# Side-chain swaps in an antibody Fv against an Ammoniphilus DUF2533 protein

The binder, an antibody Fv, covers a helical surface and an adjoining loop on a DUF2533 family protein from Ammoniphilus. All structures and changes in binding described here are computed, not measured.

Target sequence: MSVHHEISKKVNQTVSLVESYKNLDRKREQEISKVLEKAKNGEEYSVEAINKVTEEINQFALKHHLPTRKRVTKQMVLDLVSQN

Starting design: VH: DVQLQESGPSLVKPSQTLSLTCSVTGDSIIFGDWSWIRKFPGNRLEYMGYVLGGDFAIYNPSLKSRISITRDTSKNQYYLDLNSVTTEDTATYYCANLDGEYWGQGTLVTVSA VL: DIVLTQSPATLSVTPGNSVSLSCRASQSVSKYLHWYQQKSHESPRLLIKFANELQSGIPSRFSGSGSGTDFTLSINSVETEDFGMYFCQQADGLPPTFGGGTKLEIK

Predicted starting complex, target first:
Amino acid sequence: MSVHHEISKKVNQTVSLVESYKNLDRKREQEISKVLEKAKNGEEYSVEAINKVTEEINQFALKHHLPTRKRVTKQMVLDLVSQN
Amino acid sequence: DVQLQESGPSLVKPSQTLSLTCSVTGDSIIFGDWSWIRKFPGNRLEYMGYVLGGDFAIYNPSLKSRISITRDTSKNQYYLDLNSVTTEDTATYYCANLDGEYWGQGTLVTVSA
Amino acid sequence: DIVLTQSPATLSVTPGNSVSLSCRASQSVSKYLHWYQQKSHESPRLLIKFANELQSGIPSRFSGSGSGTDFTLSINSVETEDFGMYFCQQADGLPPTFGGGTKLEIK
């Protein structure tokens, strides 16, 4: 009886880990999209807000032994604008 | 543990599109950034590009008019499409995570008439 | 593109001796330089990240040093399983680029 409870608890913890990572990743994508829109319109922009979320993701990834996300540079933003 | 496996054709004719799939097992591809790298005859390695989170792909500028890298998180797969191939695209193609910790076995693709 | 020049192109060594492999970048890549080993018919194997961070499962006889433009991979007391190709790769600029490789072979 307790074995079934412990197995169900481990599955729920794994799902929660994935959902937490997805939420952080979605937040980073929103910040990238904001910067990308500014860059497309020729407006001034900074990658600082993106990389604050990147750092949050990477702290989470290190704690859980997951791969880290690459920090975003202004050159990457320019490359994305030219490709899209 | 994470494992990567390339699949696709081993022979492609010039002017066609080379399409490869990387199947990832052992973890979700939402965790990390995923890349394609190729090795030419003569041991020259070339980084082709990678997906940066959701739908953001970054390409080697030398390829960006011909290359597309996409992913499908529901299948835990990501893809390479290389248009208008020539014999100079003959290479062994690898999928790997961006940091180089996990690599597929590689698949030799020959471009020949 | 950032060019990485590896030297020597081929290095012959008797097992038990120590060697150093050079990687020189055409511009500073800070600490963002990785080292790979590739044996015949195998995928590349990551040895060192960020110039000097030895990866899990890699023997301690491997070490890396350098920053900026000049980098070194050192192998103390080469073993027979160490023969093969070694590549450096920079991860600072776009695109990431690889050196031409150094072939480590038995003398």

Binder residues carry HC (heavy chain) or LC (light chain), and unprefixed residues are the target's. Numbering is sequential along each chain. Each step modifies the incumbent, the best design so far, and is compared with it.

## HC aspartate 33 to glutamate

If glutamate replaces HC Asp33, the predicted verdict for binding is impairment. This CDR-H1 aspartate forms a salt bridge with Arg69 and a hydrogen bond to the Lys70 backbone, whereas the variant cannot be placed reliably. The charge is unchanged, so the extra length may misalign the carboxylate. The starting design stays.

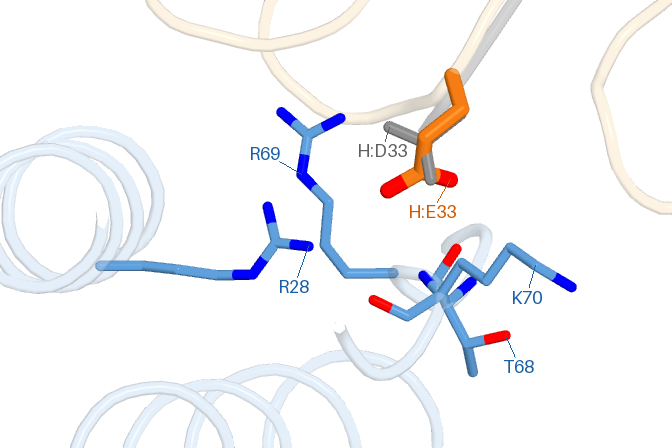
HC aspartate 33 to glutamate, overlaid on the earlier pose near Arg28, Arg69 and Lys70, with the old side chain gray, the new one orange and target residues blue. Throughout, dashed lines are the polar contacts of just the one model drawn; some don't hold up in repeat predictions, and the text doesn't count them.

## LC alanine 91 to arginine

Swapping LC Ala91 for arginine weakens predicted binding. The backbone of this CDR-L3 alanine hydrogen-bonds to Lys70, and the variant's position is uncertain. A long, positive side chain plausibly crowds or repels that lysine. The swap is dropped.

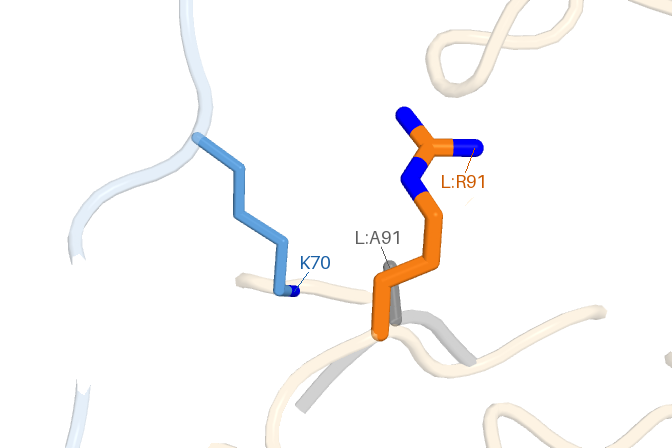
LC alanine 91 to arginine, beside Lys70.

## HC phenylalanine 31 to proline and aspartate 33 to threonine

The computed binding verdict for HC Pro31 with HC Thr33 is a worsening. In the incumbent, HC Phe31 rests against Val18, Tyr21 and Leu66, while HC Asp33 pairs with Arg69. The variant has no dependable pose. Proline restricts the backbone and threonine removes a charge, so either could be responsible. Neither is kept.

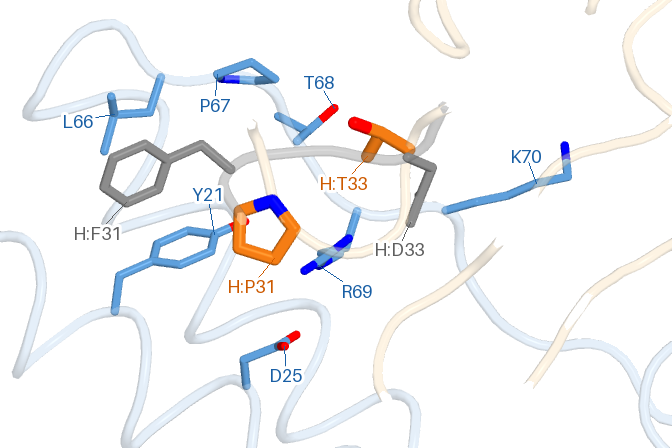
HC phenylalanine 31 to proline and aspartate 33 to threonine, overlaid on the earlier pose near Tyr21, Leu66, Arg69 and Lys70.

## HC alanine 57 to proline

With proline in place of HC Ala57, binding is expected to suffer. The alanine, in CDR-H2, only grazes Leu80 and Gln83, and the variant's placement is unresolved. Such light contact explains little, though proline may distort the backbone between HC Phe56 and HC Ile58, which both lie against the target. Alanine stays.

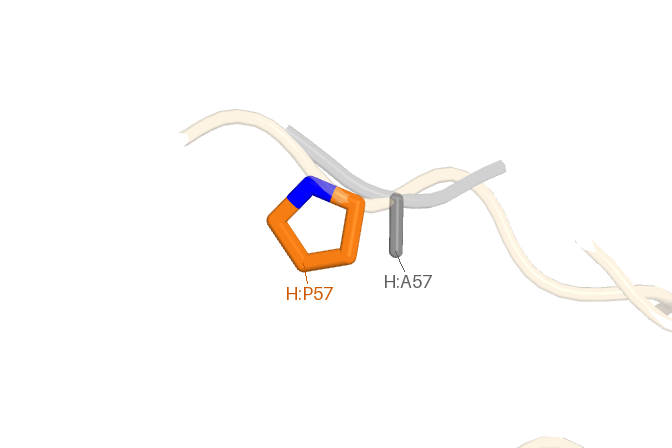
HC alanine 57 to proline, with no target residue close enough to draw.

## HC phenylalanine 31 to asparagine

Asparagine at HC 31 lowers predicted affinity. The phenylalanine covers Val18, Tyr21 and Leu66, but no reliable arrangement emerges for the variant. A polar amide probably suits these largely hydrophobic surroundings poorly. The incumbent is unchanged.

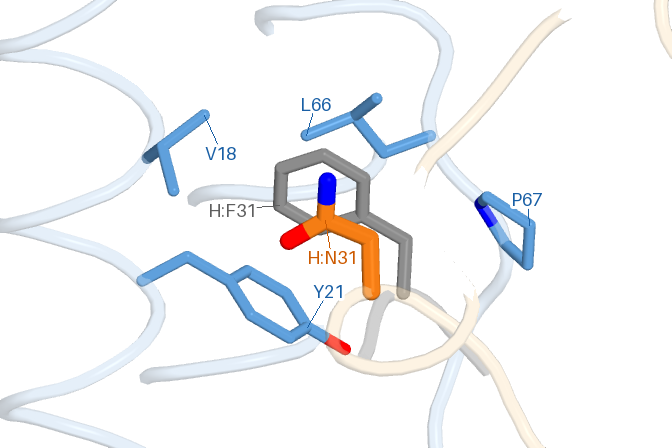
HC phenylalanine 31 to asparagine, overlaid on the earlier pose near Val18, Tyr21, Leu66 and Pro67.

## HC alanine 57 to lysine

For lysine at HC 57, the modelled binding verdict is improvement. Like alanine, it only brushes Leu80 and Gln83, and now Asn84 as well. Elsewhere, HC Val2 meets Pro67, HC Asp27 meets Leu66, and HC Asp33 gains a salt bridge with Arg28.

An unfavorable approach of HC Arg71 to Arg69 disappears, along with the HC Gly32 backbone hydrogen bond to Arg69 and the packing of HC Tyr59 against Gln83. The benefit therefore seems to come from a resettled interface. This variant becomes the incumbent.

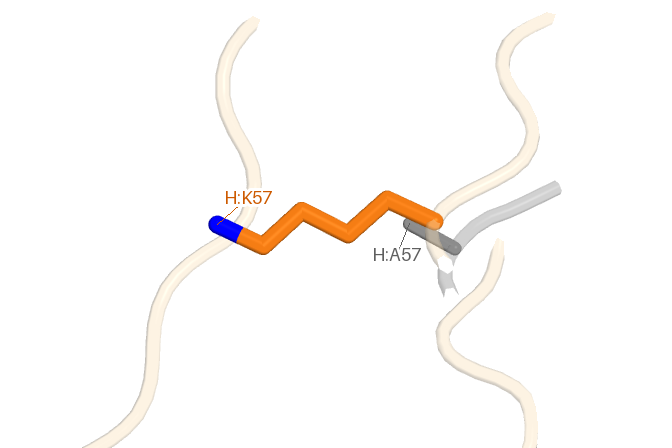
HC alanine 57 to lysine, with no target residue close enough to draw.

## HC phenylalanine 56 to leucine

If HC Phe56 becomes leucine, the prediction is severe impairment. The CDR-H2 ring lies across Glu29, Ile32, Leu36 and Leu80, and the variant cannot be positioned with confidence. Leucine is also hydrophobic but is probably too small to span this patch. Phenylalanine is retained.

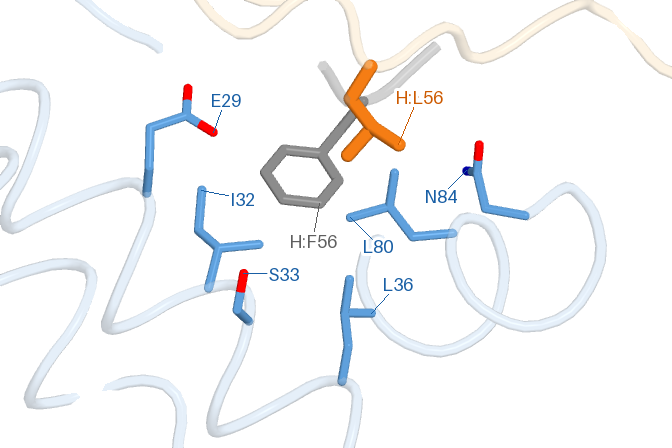
HC phenylalanine 56 to leucine, overlaid on the earlier pose near Glu29, Ile32, Leu36 and Leu80.

## HC phenylalanine 31 to leucine and tyrosine 102 to valine

Together, HC Leu31 and HC Val102 improve predicted binding. HC Phe31 packs against Tyr21 and Leu66, whereas the leucine only skims Pro67 and Arg69. In CDR-H3, HC Tyr102 leans on Pro67, while the valine makes no lasting contact.

Also lost are the HC Asp33 salt bridge with Arg69, the HC Leu52 contact with Lys70 and the HC Gly54 backbone hydrogen bond to Glu29. These losses do not explain a gain, and this step cannot separate the swaps. Both are carried forward.

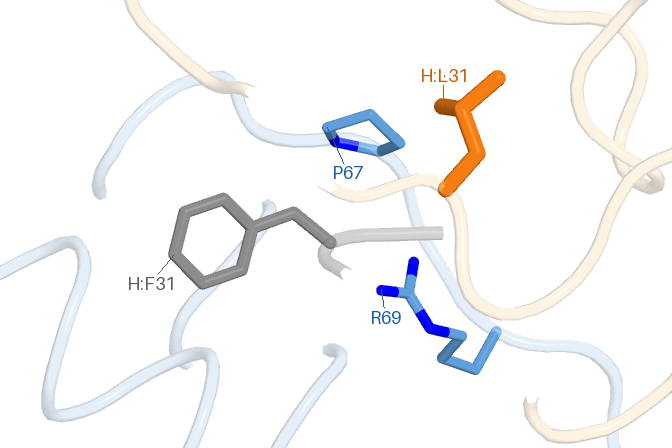
HC phenylalanine 31 to leucine near Pro67 and Arg69, with the old binder overlaid on the new pose.

## LC alanine 91 to serine

The predicted verdict on binding with serine at LC 91 is favorable. In the current pose, alanine and serine alike sit at the fringe of Lys70, but HC Asp99 gains a salt bridge to that lysine. A small, neutral side chain may accommodate this pairing in a way arginine would not. Serine joins the incumbent.

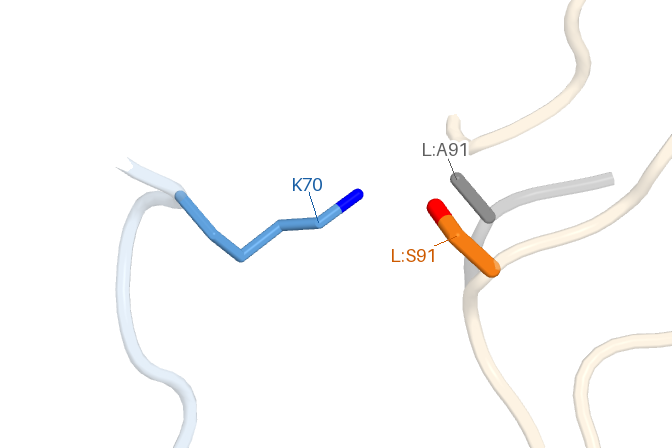
LC alanine 91 to serine, beside Lys70.

## HC leucine 31 to phenylalanine

If phenylalanine returns to HC 31, binding is expected to be strongly impaired. The ring trades leucine's light contact with Pro67 and Arg69 for packing against Tyr21 and Leu66. HC Asp33 regains its Arg69 salt bridge, and HC Phe56 meets Glu29.

However, HC Ile29 leaves Tyr21, HC Leu52 leaves Val72, and HC Asp55 approaches the like-charged Glu29. The ring may displace HC Ile29 and shift the whole binder. This isolated swap supports leucine in the current background, and leucine stays.

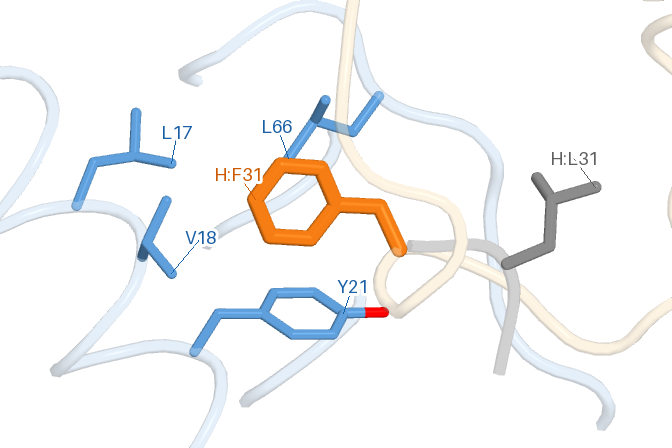
HC leucine 31 to phenylalanine near Val18, Tyr21 and Leu66, with the old binder overlaid on the new pose.

## HC aspartate 99 to glutamate

Glutamate at HC 99 has essentially no effect on predicted binding. The CDR-H3 aspartate hydrogen-bonds to Thr68 and forms a salt bridge with Lys70. Glutamate gives up both bonds and lies against Arg69 and Lys70, while HC Lys64 gains a hydrogen bond to the Ser82 backbone. The changes may offset one another, and aspartate is kept.

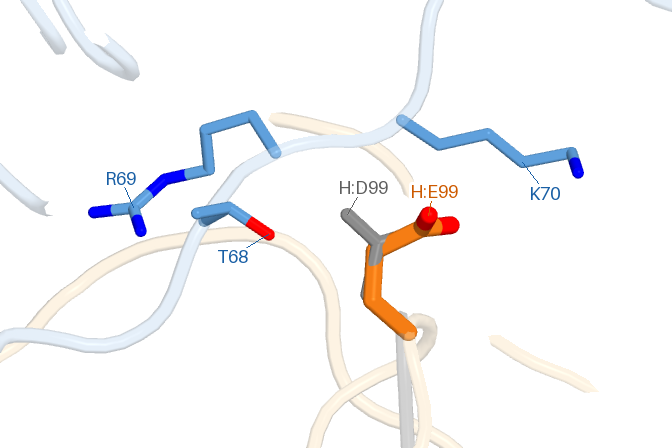
HC aspartate 99 to glutamate, beside Thr68, Arg69 and Lys70.

## HC tyrosine 59 to threonine

With threonine at HC 59, the computed binding verdict is much worse. This CDR-H2 tyrosine hydrogen-bonds to Gln83 through its backbone, and the variant has no trustworthy pose. Threonine could make the same bond, so the contact does not explain the loss, though the ring may support the local fold. Tyrosine remains.

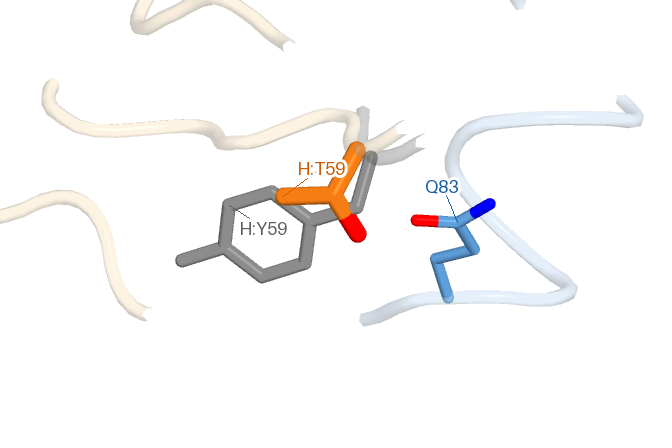
HC tyrosine 59 to threonine, overlaid on the earlier pose near Gln83.

## HC lysine 57 to alanine

If HC Lys57 reverts to alanine, the forecast for binding is a large impairment. The lysine makes only glancing contact with Leu80, Gln83 and Asn84, yet without it the binder's placement becomes uncertain. This agrees with the earlier gain and again suggests an indirect role. Lysine is retained.

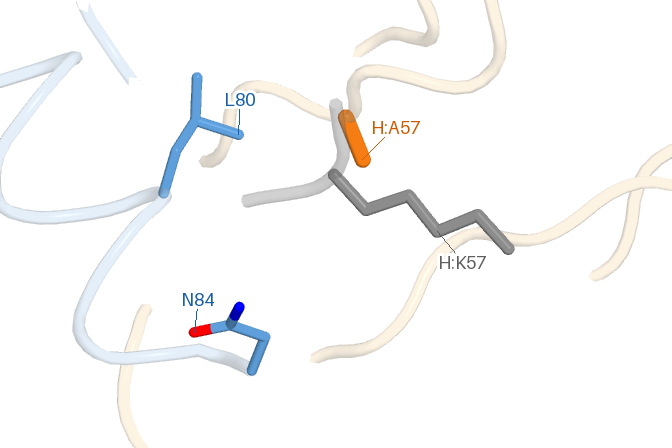
HC lysine 57 to alanine, near Leu80 and Asn84.

## HC serine 28 to valine and isoleucine 29 to valine

Valines at HC 28 and HC 29 sharply weaken predicted binding. In CDR-H1, HC Ser28 just reaches Val18, while HC Ile29 nestles against Tyr21, Leu66 and Pro67. The variant yields no reliable pose. Shortening the isoleucine could loosen that packing, but the serine swap may also contribute. Both are discarded.

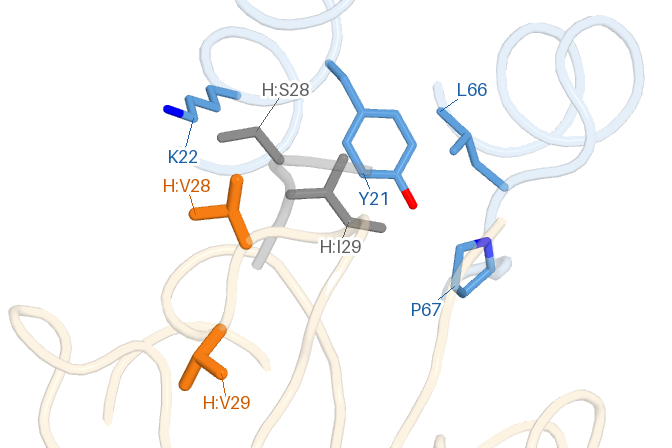
HC serine 28 to valine and isoleucine 29 to valine, overlaid on the earlier pose near Tyr21, Leu66 and Pro67.

## HC leucine 52 to aspartate

The modelled verdict for aspartate at HC 52 is far poorer binding. The CDR-H2 leucine sits against Ile32, Val72 and Met76, and the variant's position is undetermined. Burying a carboxylate among these nonpolar side chains is likely to be costly. Leucine stays.

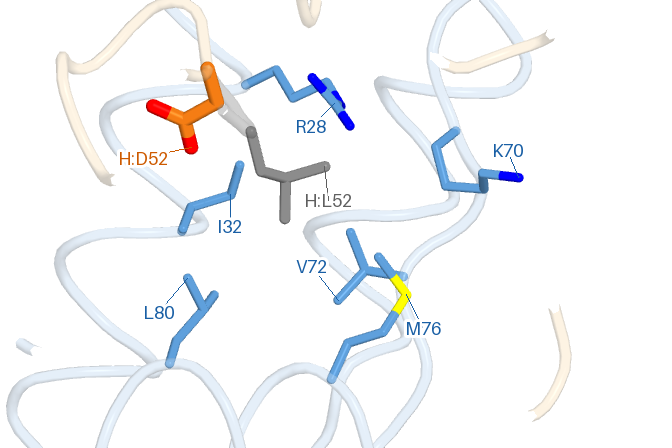
HC leucine 52 to aspartate, overlaid on the earlier pose near Ile32, Val72 and Met76.

## HC glycine 54 to asparagine

If asparagine replaces HC Gly54, binding is predicted to fall steeply. The glycine makes only marginal contact with Glu29, and the variant cannot be placed securely. This CDR-H2 position may lack room for a side chain or depend on glycine's backbone freedom. The swap is not adopted.

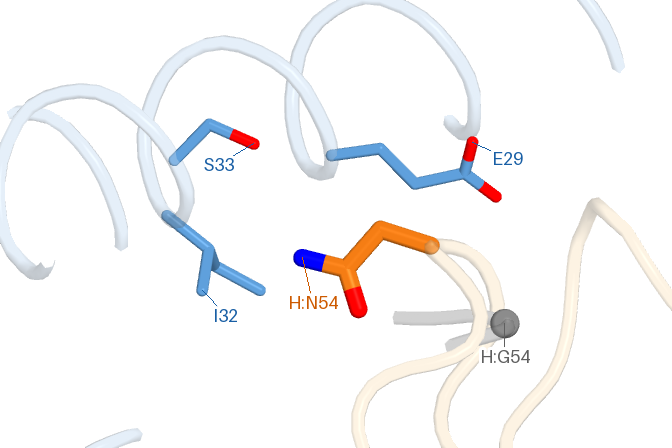
HC glycine 54 to asparagine, overlaid on the earlier pose near Glu29, Ile32 and Ser33.

## HC leucine 52 to tyrosine and phenylalanine 56 to leucine

HC Tyr52 combined with HC Leu56 greatly reduces predicted affinity. In the incumbent, HC Leu52 contacts Ile32, Val72 and Met76, and HC Phe56 covers Ile32, Ser33, Leu36 and Leu80. The variant has no credible pose. HC Leu56 alone already carries a heavy predicted penalty in an earlier background, so the tyrosine evidently fails to compensate, and its own effect is unknown. The incumbent stands.

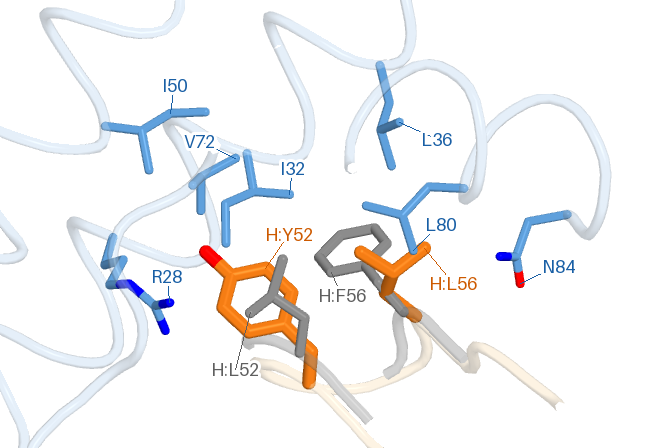
HC leucine 52 to tyrosine and phenylalanine 56 to leucine, overlaid on the earlier pose near Ile32, Leu36, Val72 and Leu80.

## The resulting design

The best design carries HC Leu31, HC Lys57, HC Val102 and LC Ser91. Its predicted binding is far better than that of the starting design, with moderate confidence in the modelled interface.

Final design: VH: DVQLQESGPSLVKPSQTLSLTCSVTGDSIILGDWSWIRKFPGNRLEYMGYVLGGDFKIYNPSLKSRISITRDTSKNQYYLDLNSVTTEDTATYYCANLDGEVWGQGTLVTVSA VL: DIVLTQSPATLSVTPGNSVSLSCRASQSVSKYLHWYQQKSHESPRLLIKFANELQSGIPSRFSGSGSGTDFTLSINSVETEDFGMYFCQQSDGLPPTFGGGTKLEIK

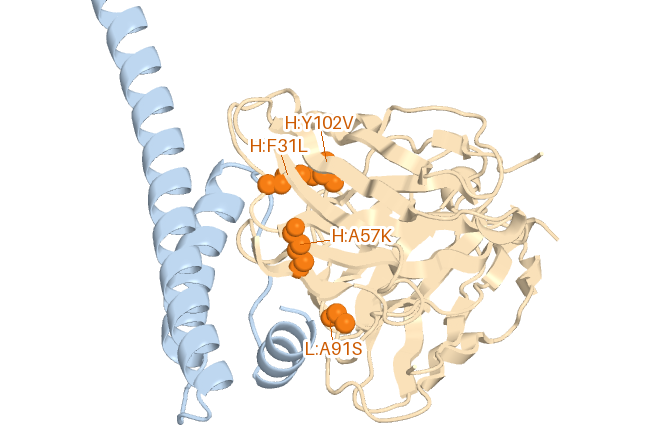
The whole final complex, with the target pale blue, the binder pale orange and side chains that differ from the start as orange spheres.

## What the predictions favor

On the helices, the predictions favor hydrophobic coverage: leucine at HC 52 against Ile32, Val72 and Met76, and an aromatic ring at HC 56 across Ile32, Leu36 and Leu80. HC Ile29 covers a separate patch at Tyr21, Leu66 and Pro67, apparently best with leucine beside it at HC 31.

The basic stretch around Arg69 and Lys70 suits acidic partners. Aspartate is preferred at HC 33, where it also pairs with Arg28, while HC 99 accepts either aspartate or glutamate. Nearby, LC 91 does best with a small, neutral serine. HC Gly54, HC Lys57 and HC Tyr59 are worth keeping despite their limited side-chain contact.

The predictions disfavor a positive charge at LC 91, a negative charge at HC 52, a smaller side chain at HC 56, proline at HC 57 and asparagine at HC 31 or HC 54. Closer packing at one position is no advantage if it appears to unseat its neighbors, as with phenylalanine restored at HC 31.